Q: The target is a bacterial restriction system protein, Mrr-like N-terminal domain-containing protein.

Target sequence: MKKTDLPDLVIEALRHLGGQDEIVPIARYIWERYEAQLKASGDLYYTWQYDIRWAAQKLQDSGTLLKTRRGARSIWKLT

Starting nanobody: QVQLQESGGGLVQAGGSLRLSCTTSGRTDILDAVSWFRQAPGEEREFVGAIFLDDGLLYYADSVKGRFTISRDNAKNTFYLQMNSLKTEDTAVYYCAASEHDLVEEEKYHKYWGQGTQVTVSS

Folding the sequences together gives this model.
């Protein structure tokens, strides 16, 4: 698994979660399904939680995701 | 309307340890992350690491991974940088900074900065 695979996983997670959620539920979804692949991916195993923030920015730049806030919490929403 | 103040810098021998503090005040509820940067003489500021305030995620530059640790004390509004196994190349002015943005590796995304604290590692 590579950093560039993460945008698709964020989309998959958000679709499962009803189109929007906070970052921890999104990360939990990805970990619960892709733990073995992440563990086998070298440095990505240590960086993937930061890298999904990068992925969300890429998706926002392309119009696929909107980053919003609810108080101190980040909310990622499929457009 | 966020203020940051570093403390804890000083002179330390190579192989030693030092803990820096960053005290925060003001509207910290608008922040995504608190980060540490450093600047050696004649160089640009370099990202050291960050803590995300939403979920507590820690993220470090490769050059310090395994040696430096960031932590938070919410009761004191204070963030710490624990620096272990220090090397002479760790000599720099260390800054804490705060960002309203997720991409913390770039200094341009940090709106609020402390004044810096000098760390000198001697051989």

A: All structures and changes in binding described here are computed, not measured.

Q: With each chain numbered sequentially, what does D54Y+D102E do to the binder?

A: In CDR2, Asp54 hydrogen-bonds through its backbone to target Arg73. In CDR3, Asp102 rests against target Arg53 and forms a salt bridge with Lys67. Predicted binding is weaker, so the starting design stays. Glu102 keeps both contacts, while Tyr54 trades the hydrogen bond for contact with target Ile23, possibly a poor exchange.

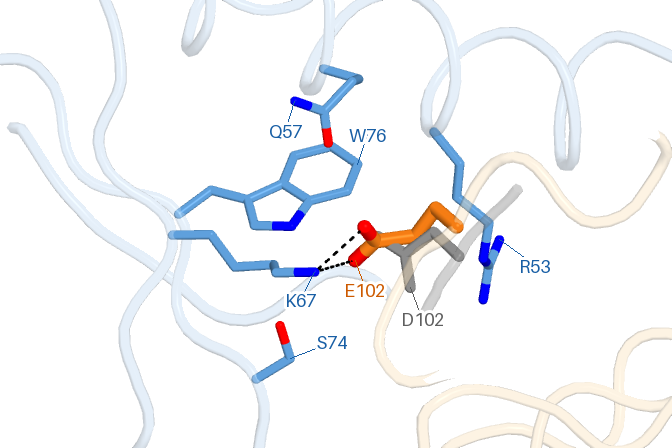
D102E near target Arg53 and Lys67, with the old side chain gray, the new one orange and target residues blue. Here and below, any dashes link polar atoms that lie close in one sampled model; the description keeps to bonds found in a majority of the models.

Q: What about F52P+D54Q?

A: Phe52 in CDR2 lies against target Tyr50 and Arg53, and binder Asp54 bonds to target Arg73. Predicted affinity is far lower. No reliable pose emerges, though proline may distort the loop as well as removing the aromatic ring.

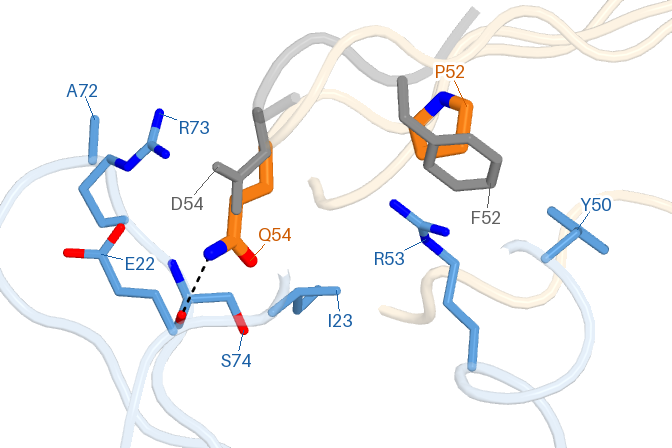
F52P+D54Q beside target Tyr50, Arg53 and Arg73.

Q: How does L103Q+E105P fare?

A: In CDR3, Leu103 touches target Trp54 and Gln57, and Glu105 touches target Tyr50. The pair is predicted to strengthen binding and is carried forward. Gln103 stays against target Gln57 and hydrogen-bonds to the Arg53 backbone. Pro105 still meets target Tyr50, although binder Val104 loses its backbone bond to that residue. The new polar anchor, a stiffer loop, or both may be responsible.

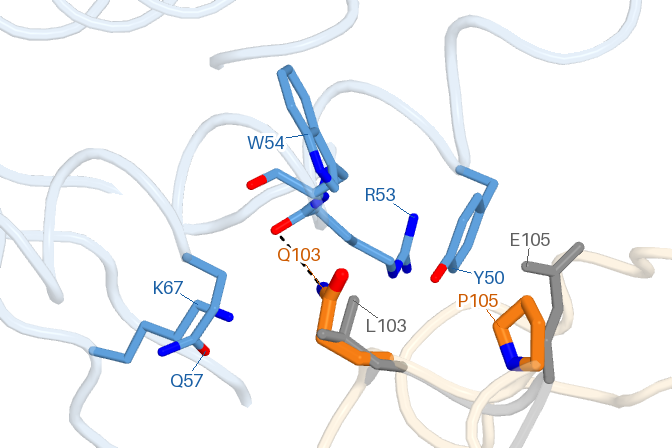
L103Q+E105P with target Tyr50, Arg53, Trp54 and Gln57.

Q: And D29E+D55Y?

A: Asp29 in CDR1 only grazes target Arg69, whereas Asp55 in CDR2 forms a salt bridge with target Arg53. The calculation strongly disfavors this variant and cannot place it with confidence. Losing the charge pair is a plausible cause.

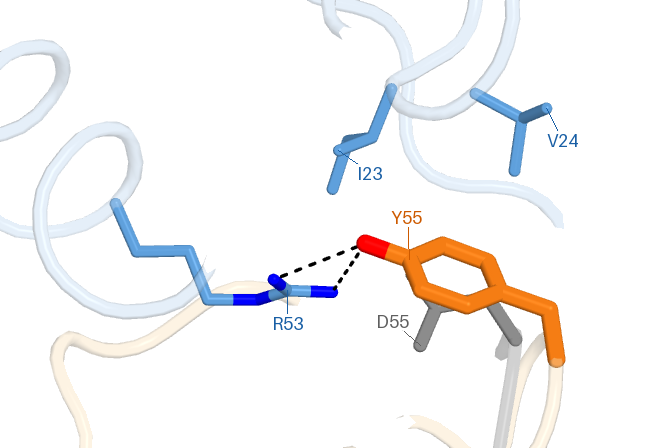
D55Y near target Ile23, Val24 and Arg53.

Q: What happens with I30S+D54E+H101S?

A: Ile30 in CDR1 has no stable contact. Asp54 now has packing, a salt bridge and a backbone hydrogen bond with target Arg73, and also bonds to the Ser74 backbone. His101 in CDR3 touches and hydrogen-bonds to target Gln57. Predicted affinity is higher, making this the best design so far.

Neither serine engages the target steadily. Glu54 lies against target Arg73 and Ser74, bonding to both the backbone and side chain of Ser74. Its longer reach may outweigh the lost salt bridge and the nearby negative charge of target Glu22, but the serines could also contribute.

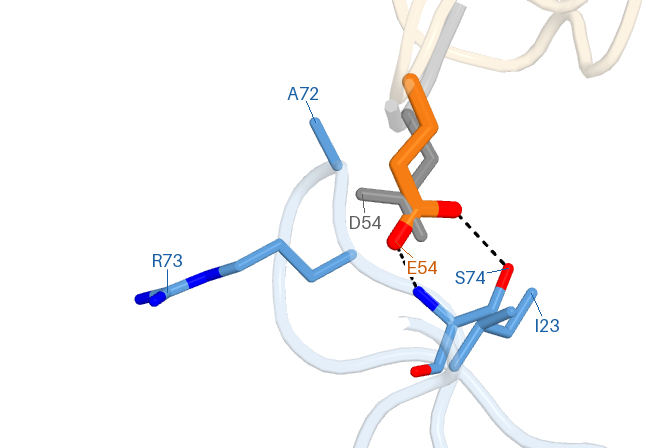
D54E beside target Arg73 and Ser74.

Q: What does F52L+D55E do?

A: Phe52 contacts target Tyr50 and Arg53, and binder Asp55 pairs with that arginine. The variant is expected to be a weaker binder. Both new residues keep those contacts, and the backbones of binder Asp102 and Val104 gain bonds to target Tyr50. Binder Glu54 leaves target Glu22, while framework Asp62 approaches target Asp43, another like charge. These contacts do not readily explain the loss.

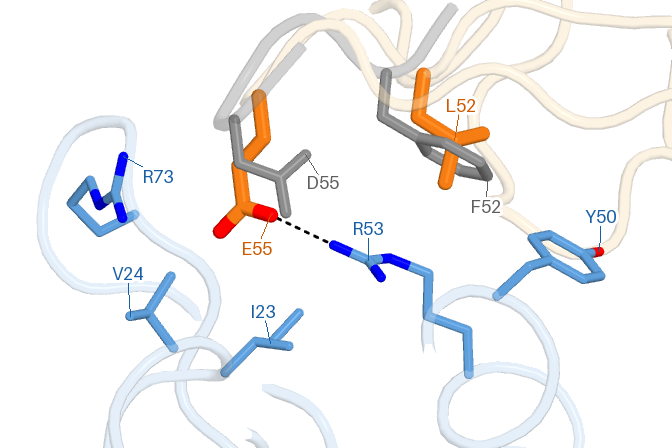
F52L+D55E with target Tyr50 and Arg53.

Q: How about F52E+E54Y+V104W?

A: Phe52 sits on target Tyr50 and Arg53, Glu54 bonds to target Ser74, and Val104 brushes target Tyr50. Predicted binding is much weaker, with no dependable pose. A charge at a packing position, lost hydrogen bonds and added bulk could each hurt.

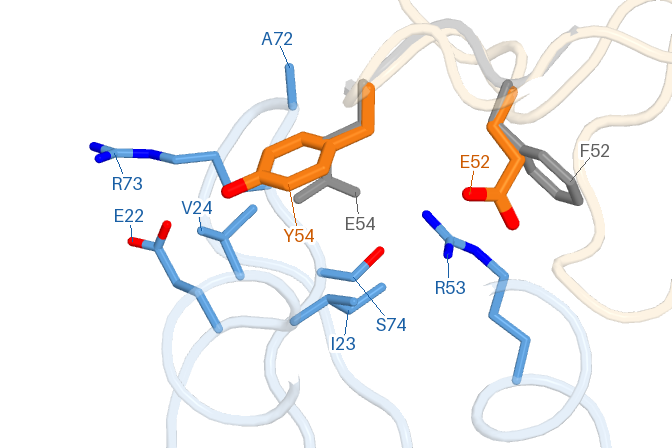
F52E+E54Y laid onto the earlier design's pose, near target Arg53, Arg73 and Ser74.

Q: What comes of E54D+S101D+E106D?

A: Glu54 engages target Arg73 and Ser74, while Ser101 and Glu106 in CDR3 have no lasting contacts. The set is predicted to weaken binding. Asp54 regains the salt bridge to target Arg73 but misses the Ser74 side chain. Asp101 only skims target Gln57 and Lys67, and Asp106 finds no steady partner. Reach at position 54 may matter more than the charge pair.

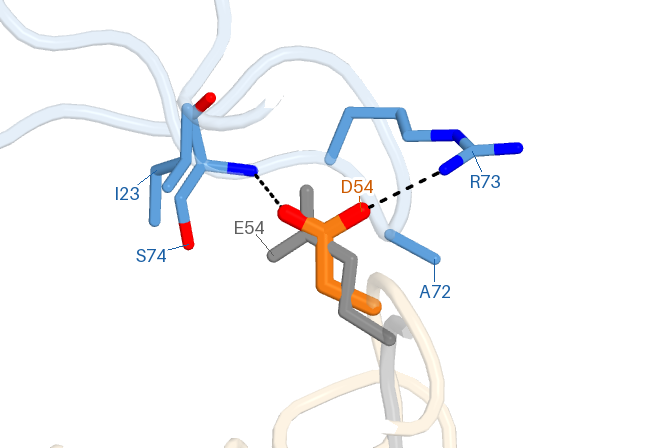
E54D beside target Arg73 and Ser74.

Q: And the trial with F52M+Y59N?

A: Both CDR2 rings touch target Tyr50, with Phe52 also on target Arg53 and Tyr59 on target Thr47. Predicted affinity is much lower. The pose is uncertain, but removing both rings probably strips away packing around Tyr50.

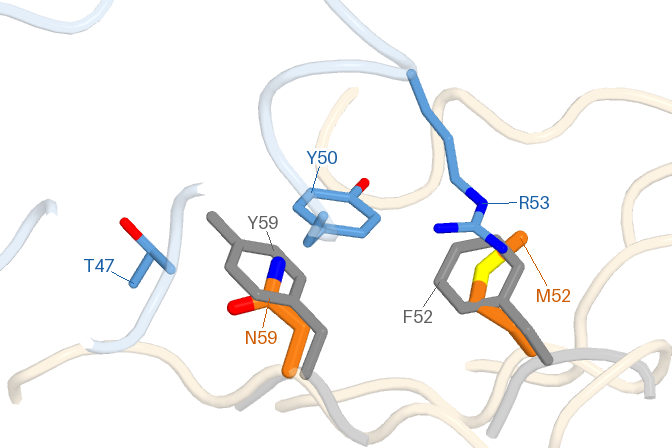
F52M+Y59N with target Thr47, Tyr50 and Arg53.

Q: What does L57D+Y59L give?

A: Leu57 in CDR2 covers target Gln49 and Tyr50, and Tyr59 covers target Thr47 and Tyr50. This pair is heavily disfavored by the calculation, and no trustworthy pose results. Aspartate may be costly to bury here, and leucine may not replace a flat ring.

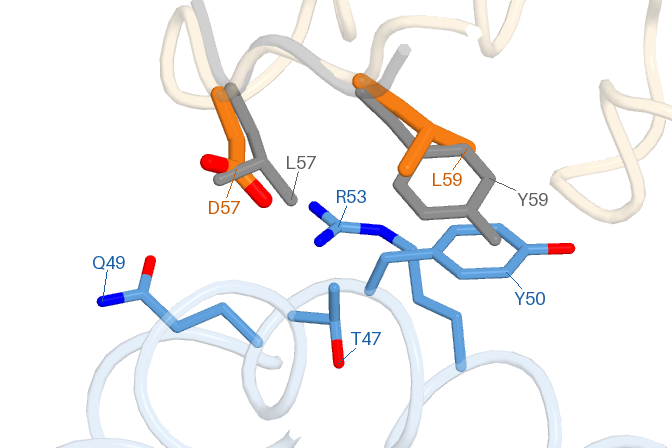
L57D+Y59L near target Thr47, Gln49 and Tyr50.

Q: How does E54D+Q103L+P105E compare?

A: Glu54 bonds to target Ser74, Gln103 bonds to the target Arg53 backbone, and Pro105 touches target Tyr50. With the starting residues restored here, predicted binding is far weaker. The bonds to the Ser74 side chain and Arg53 backbone vanish, and binder Leu57 comes off Tyr50. Leu103 regains target Trp54 and Val104 its bond to target Tyr50, apparently too little to compensate.

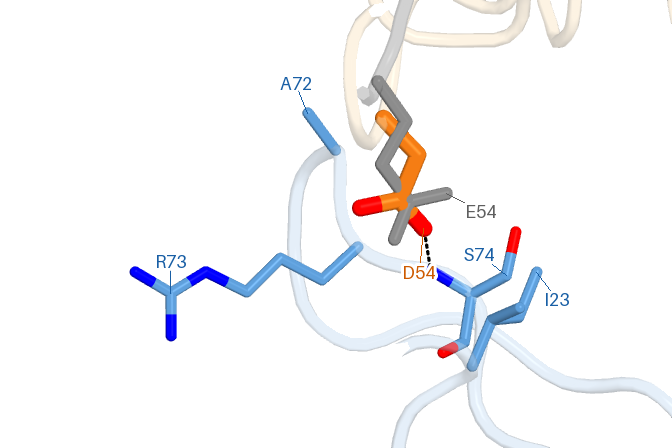
E54D near target Ala72, Arg73 and Ser74.

Q: What about D32W+Y59F?

A: Asp32 in CDR1 forms a salt bridge with target Arg69, and Tyr59 meets target Thr47 and Tyr50. Predicted affinity is lower. Phe59 preserves that packing, while Trp32 lies against target Lys67 and Arg69. These basic residues may prefer an acidic partner, though the missing tyrosine hydroxyl could matter too.

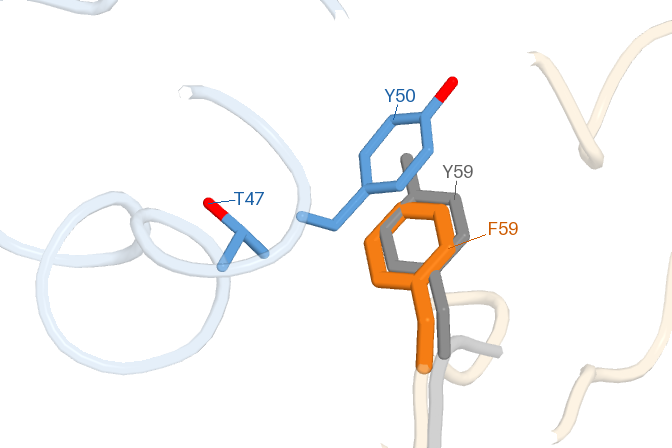
Y59F with target Thr47 and Tyr50.

Q: What happens with F52L+L58T?

A: Phe52 rests on target Tyr50 and Arg53, while Leu58 in CDR2 has no steady partner. The calculation favors this pair, which becomes the best design so far. Leu52 keeps the packing, Thr58 makes no stable contact, and the backbones of binder Asp102 and Val104 bond to target Tyr50. Binder Glu54 moves clear of target Glu22, although Asp62 nears target Asp43.

The smaller leucine may let CDR3 settle against Tyr50. However, the same contact changes accompany the disfavored F52L+D55E, suggesting that D55E is harmful, L58T is helpful, or both.

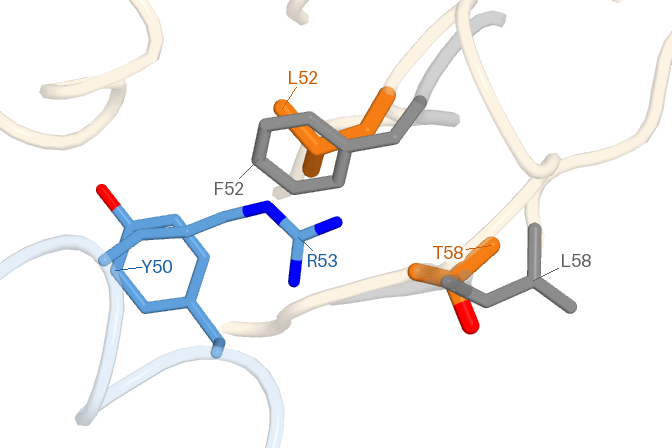
F52L+L58T with target Tyr50 and Arg53.

Q: And L52F+L57F?

A: Leu52 touches target Tyr50 and Arg53, and Leu57 touches target Gln49 and Tyr50. The result is expected to be a weaker binder. Both rings keep those partners, but CDR3 loses its backbone bonds to Tyr50 and binder Glu54 is again near target Glu22. Crowding around Tyr50 may outweigh a new backbone bond from binder Asp29 to target Arg69.

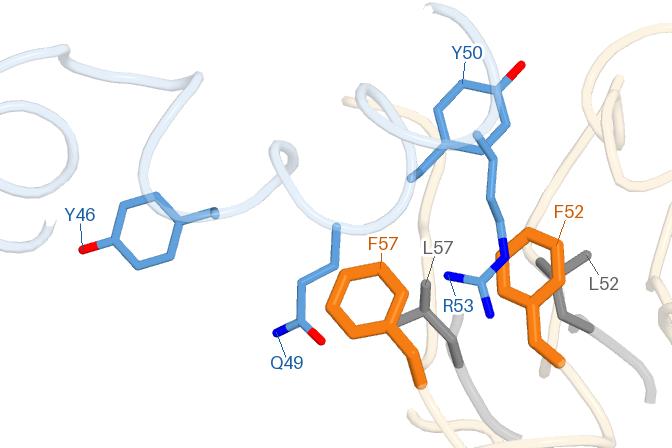
L52F+L57F beside target Gln49, Tyr50 and Arg53.

Q: How does L52F+Q103L+V104I fare?

A: Leu52 and Val104 both contact target Tyr50, and Gln103 bonds to the target Arg53 backbone. These substitutions are predicted to weaken binding greatly. The binder shifts, putting Leu103 against target Ala56, Gln57, Gln60 and Trp76, and Ile104 against target Arg53 and Trp54. Phe52 keeps its partners and CDR1 gains polar contacts, but Glu54 loses its hold on target Arg73 and Ser74. The new contacts seem a poor replacement for the lost anchors.

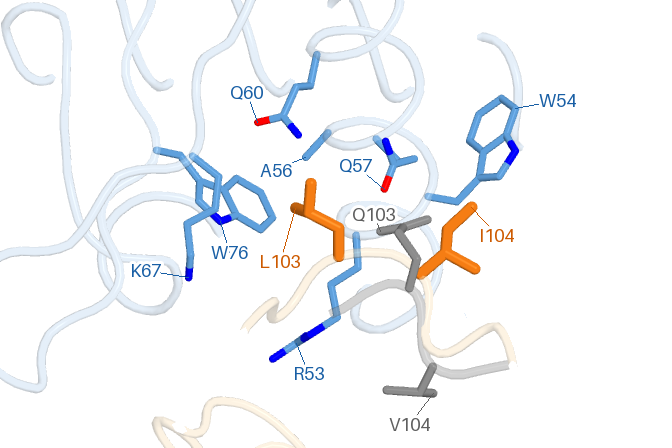
Q103L+V104I near target Arg53, Trp54, Gln57 and Trp76, with the old binder laid onto the new pose.

Q: What does L57H+V104M do?

A: Leu57 lies on target Gln49 and Tyr50, and binder Val104 touches and bonds to that tyrosine. Predicted affinity is far lower. Without a credible pose the cause is unclear, but polar histidine or longer methionine may fit poorly around the ring.

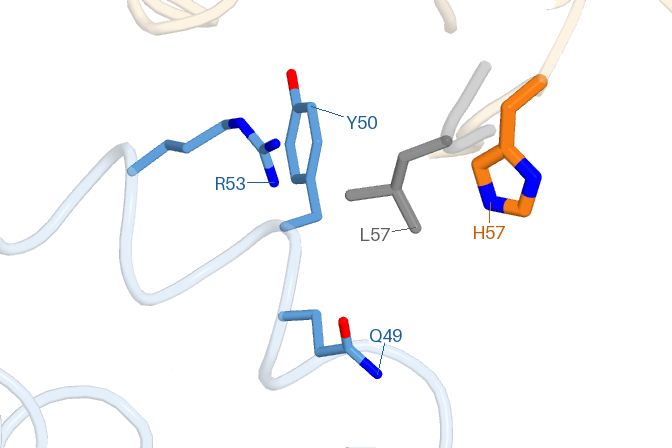
L57H near target Gln49, Tyr50 and Arg53.

Q: What about E54Q+Y59F+Q103L?

A: Glu54 bonds to target Ser74, Tyr59 contacts target Thr47 and Tyr50, and Gln103 bonds to the target Arg53 backbone. Predicted binding is much weaker. Gln54 bonds to the backbones of target Ala72 and Ser74, but Phe59 loses target Thr47 and Leu103 offers only packing. Target Tyr50 also loses its contact with binder Leu52 and its bond to Asp102. Those losses may outweigh gains such as a salt bridge from Asp102 to target Arg53.

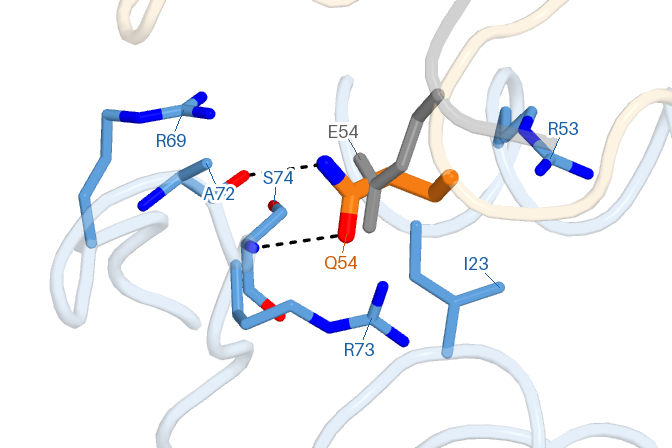
E54Q with target Ile23, Ala72, Arg73 and Ser74.

Q: Which design is best overall?

A: It carries I30S+F52L+D54E+L58T+H101S+L103Q+E105P. Its predicted binding is far stronger than the starting design's, and its interface is modelled with confidence.

Final sequence: QVQLQESGGGLVQAGGSLRLSCTTSGRTDSLDAVSWFRQAPGEEREFVGAILLEDGLTYYADSVKGRFTISRDNAKNTFYLQMNSLKTEDTAVYYCAASESDQVPEEKYHKYWGQGTQVTVSS

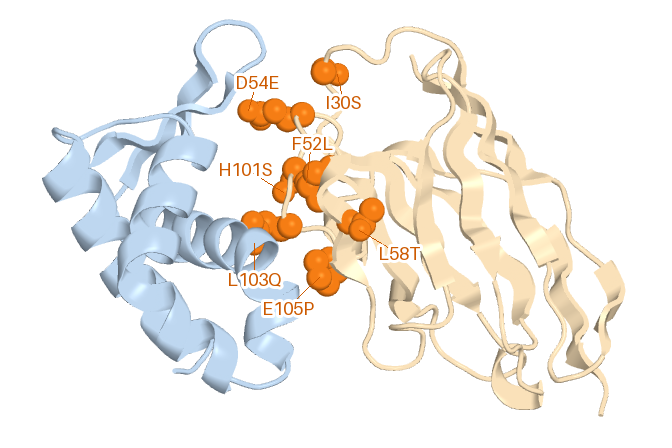
The final complex, with the target pale blue, the binder pale orange and side chains that differ from the start as orange spheres.

Q: What does this target want from a binder?

A: The predictions favor snug packing around target Tyr50, supplied by binder Leu52, Leu57, Tyr59, Val104 and Pro105, with room for CDR3 backbone hydrogen bonds. Around that center they favor acids facing basic residues: Asp32 with target Arg69, Asp55 with target Arg53, and Asp102 with target Lys67. They also favor polar side chains long enough to reach their partners, namely Glu54 for target Ser74 and Gln103 for the target Arg53 backbone.

Disfavored designs include those that put charge or extra bulk around Tyr50, replace binder Tyr59, Asp32 or Asp55, shorten Glu54, or return position 103 to leucine. Because every trial combines substitutions, each preference at a single position remains an inference.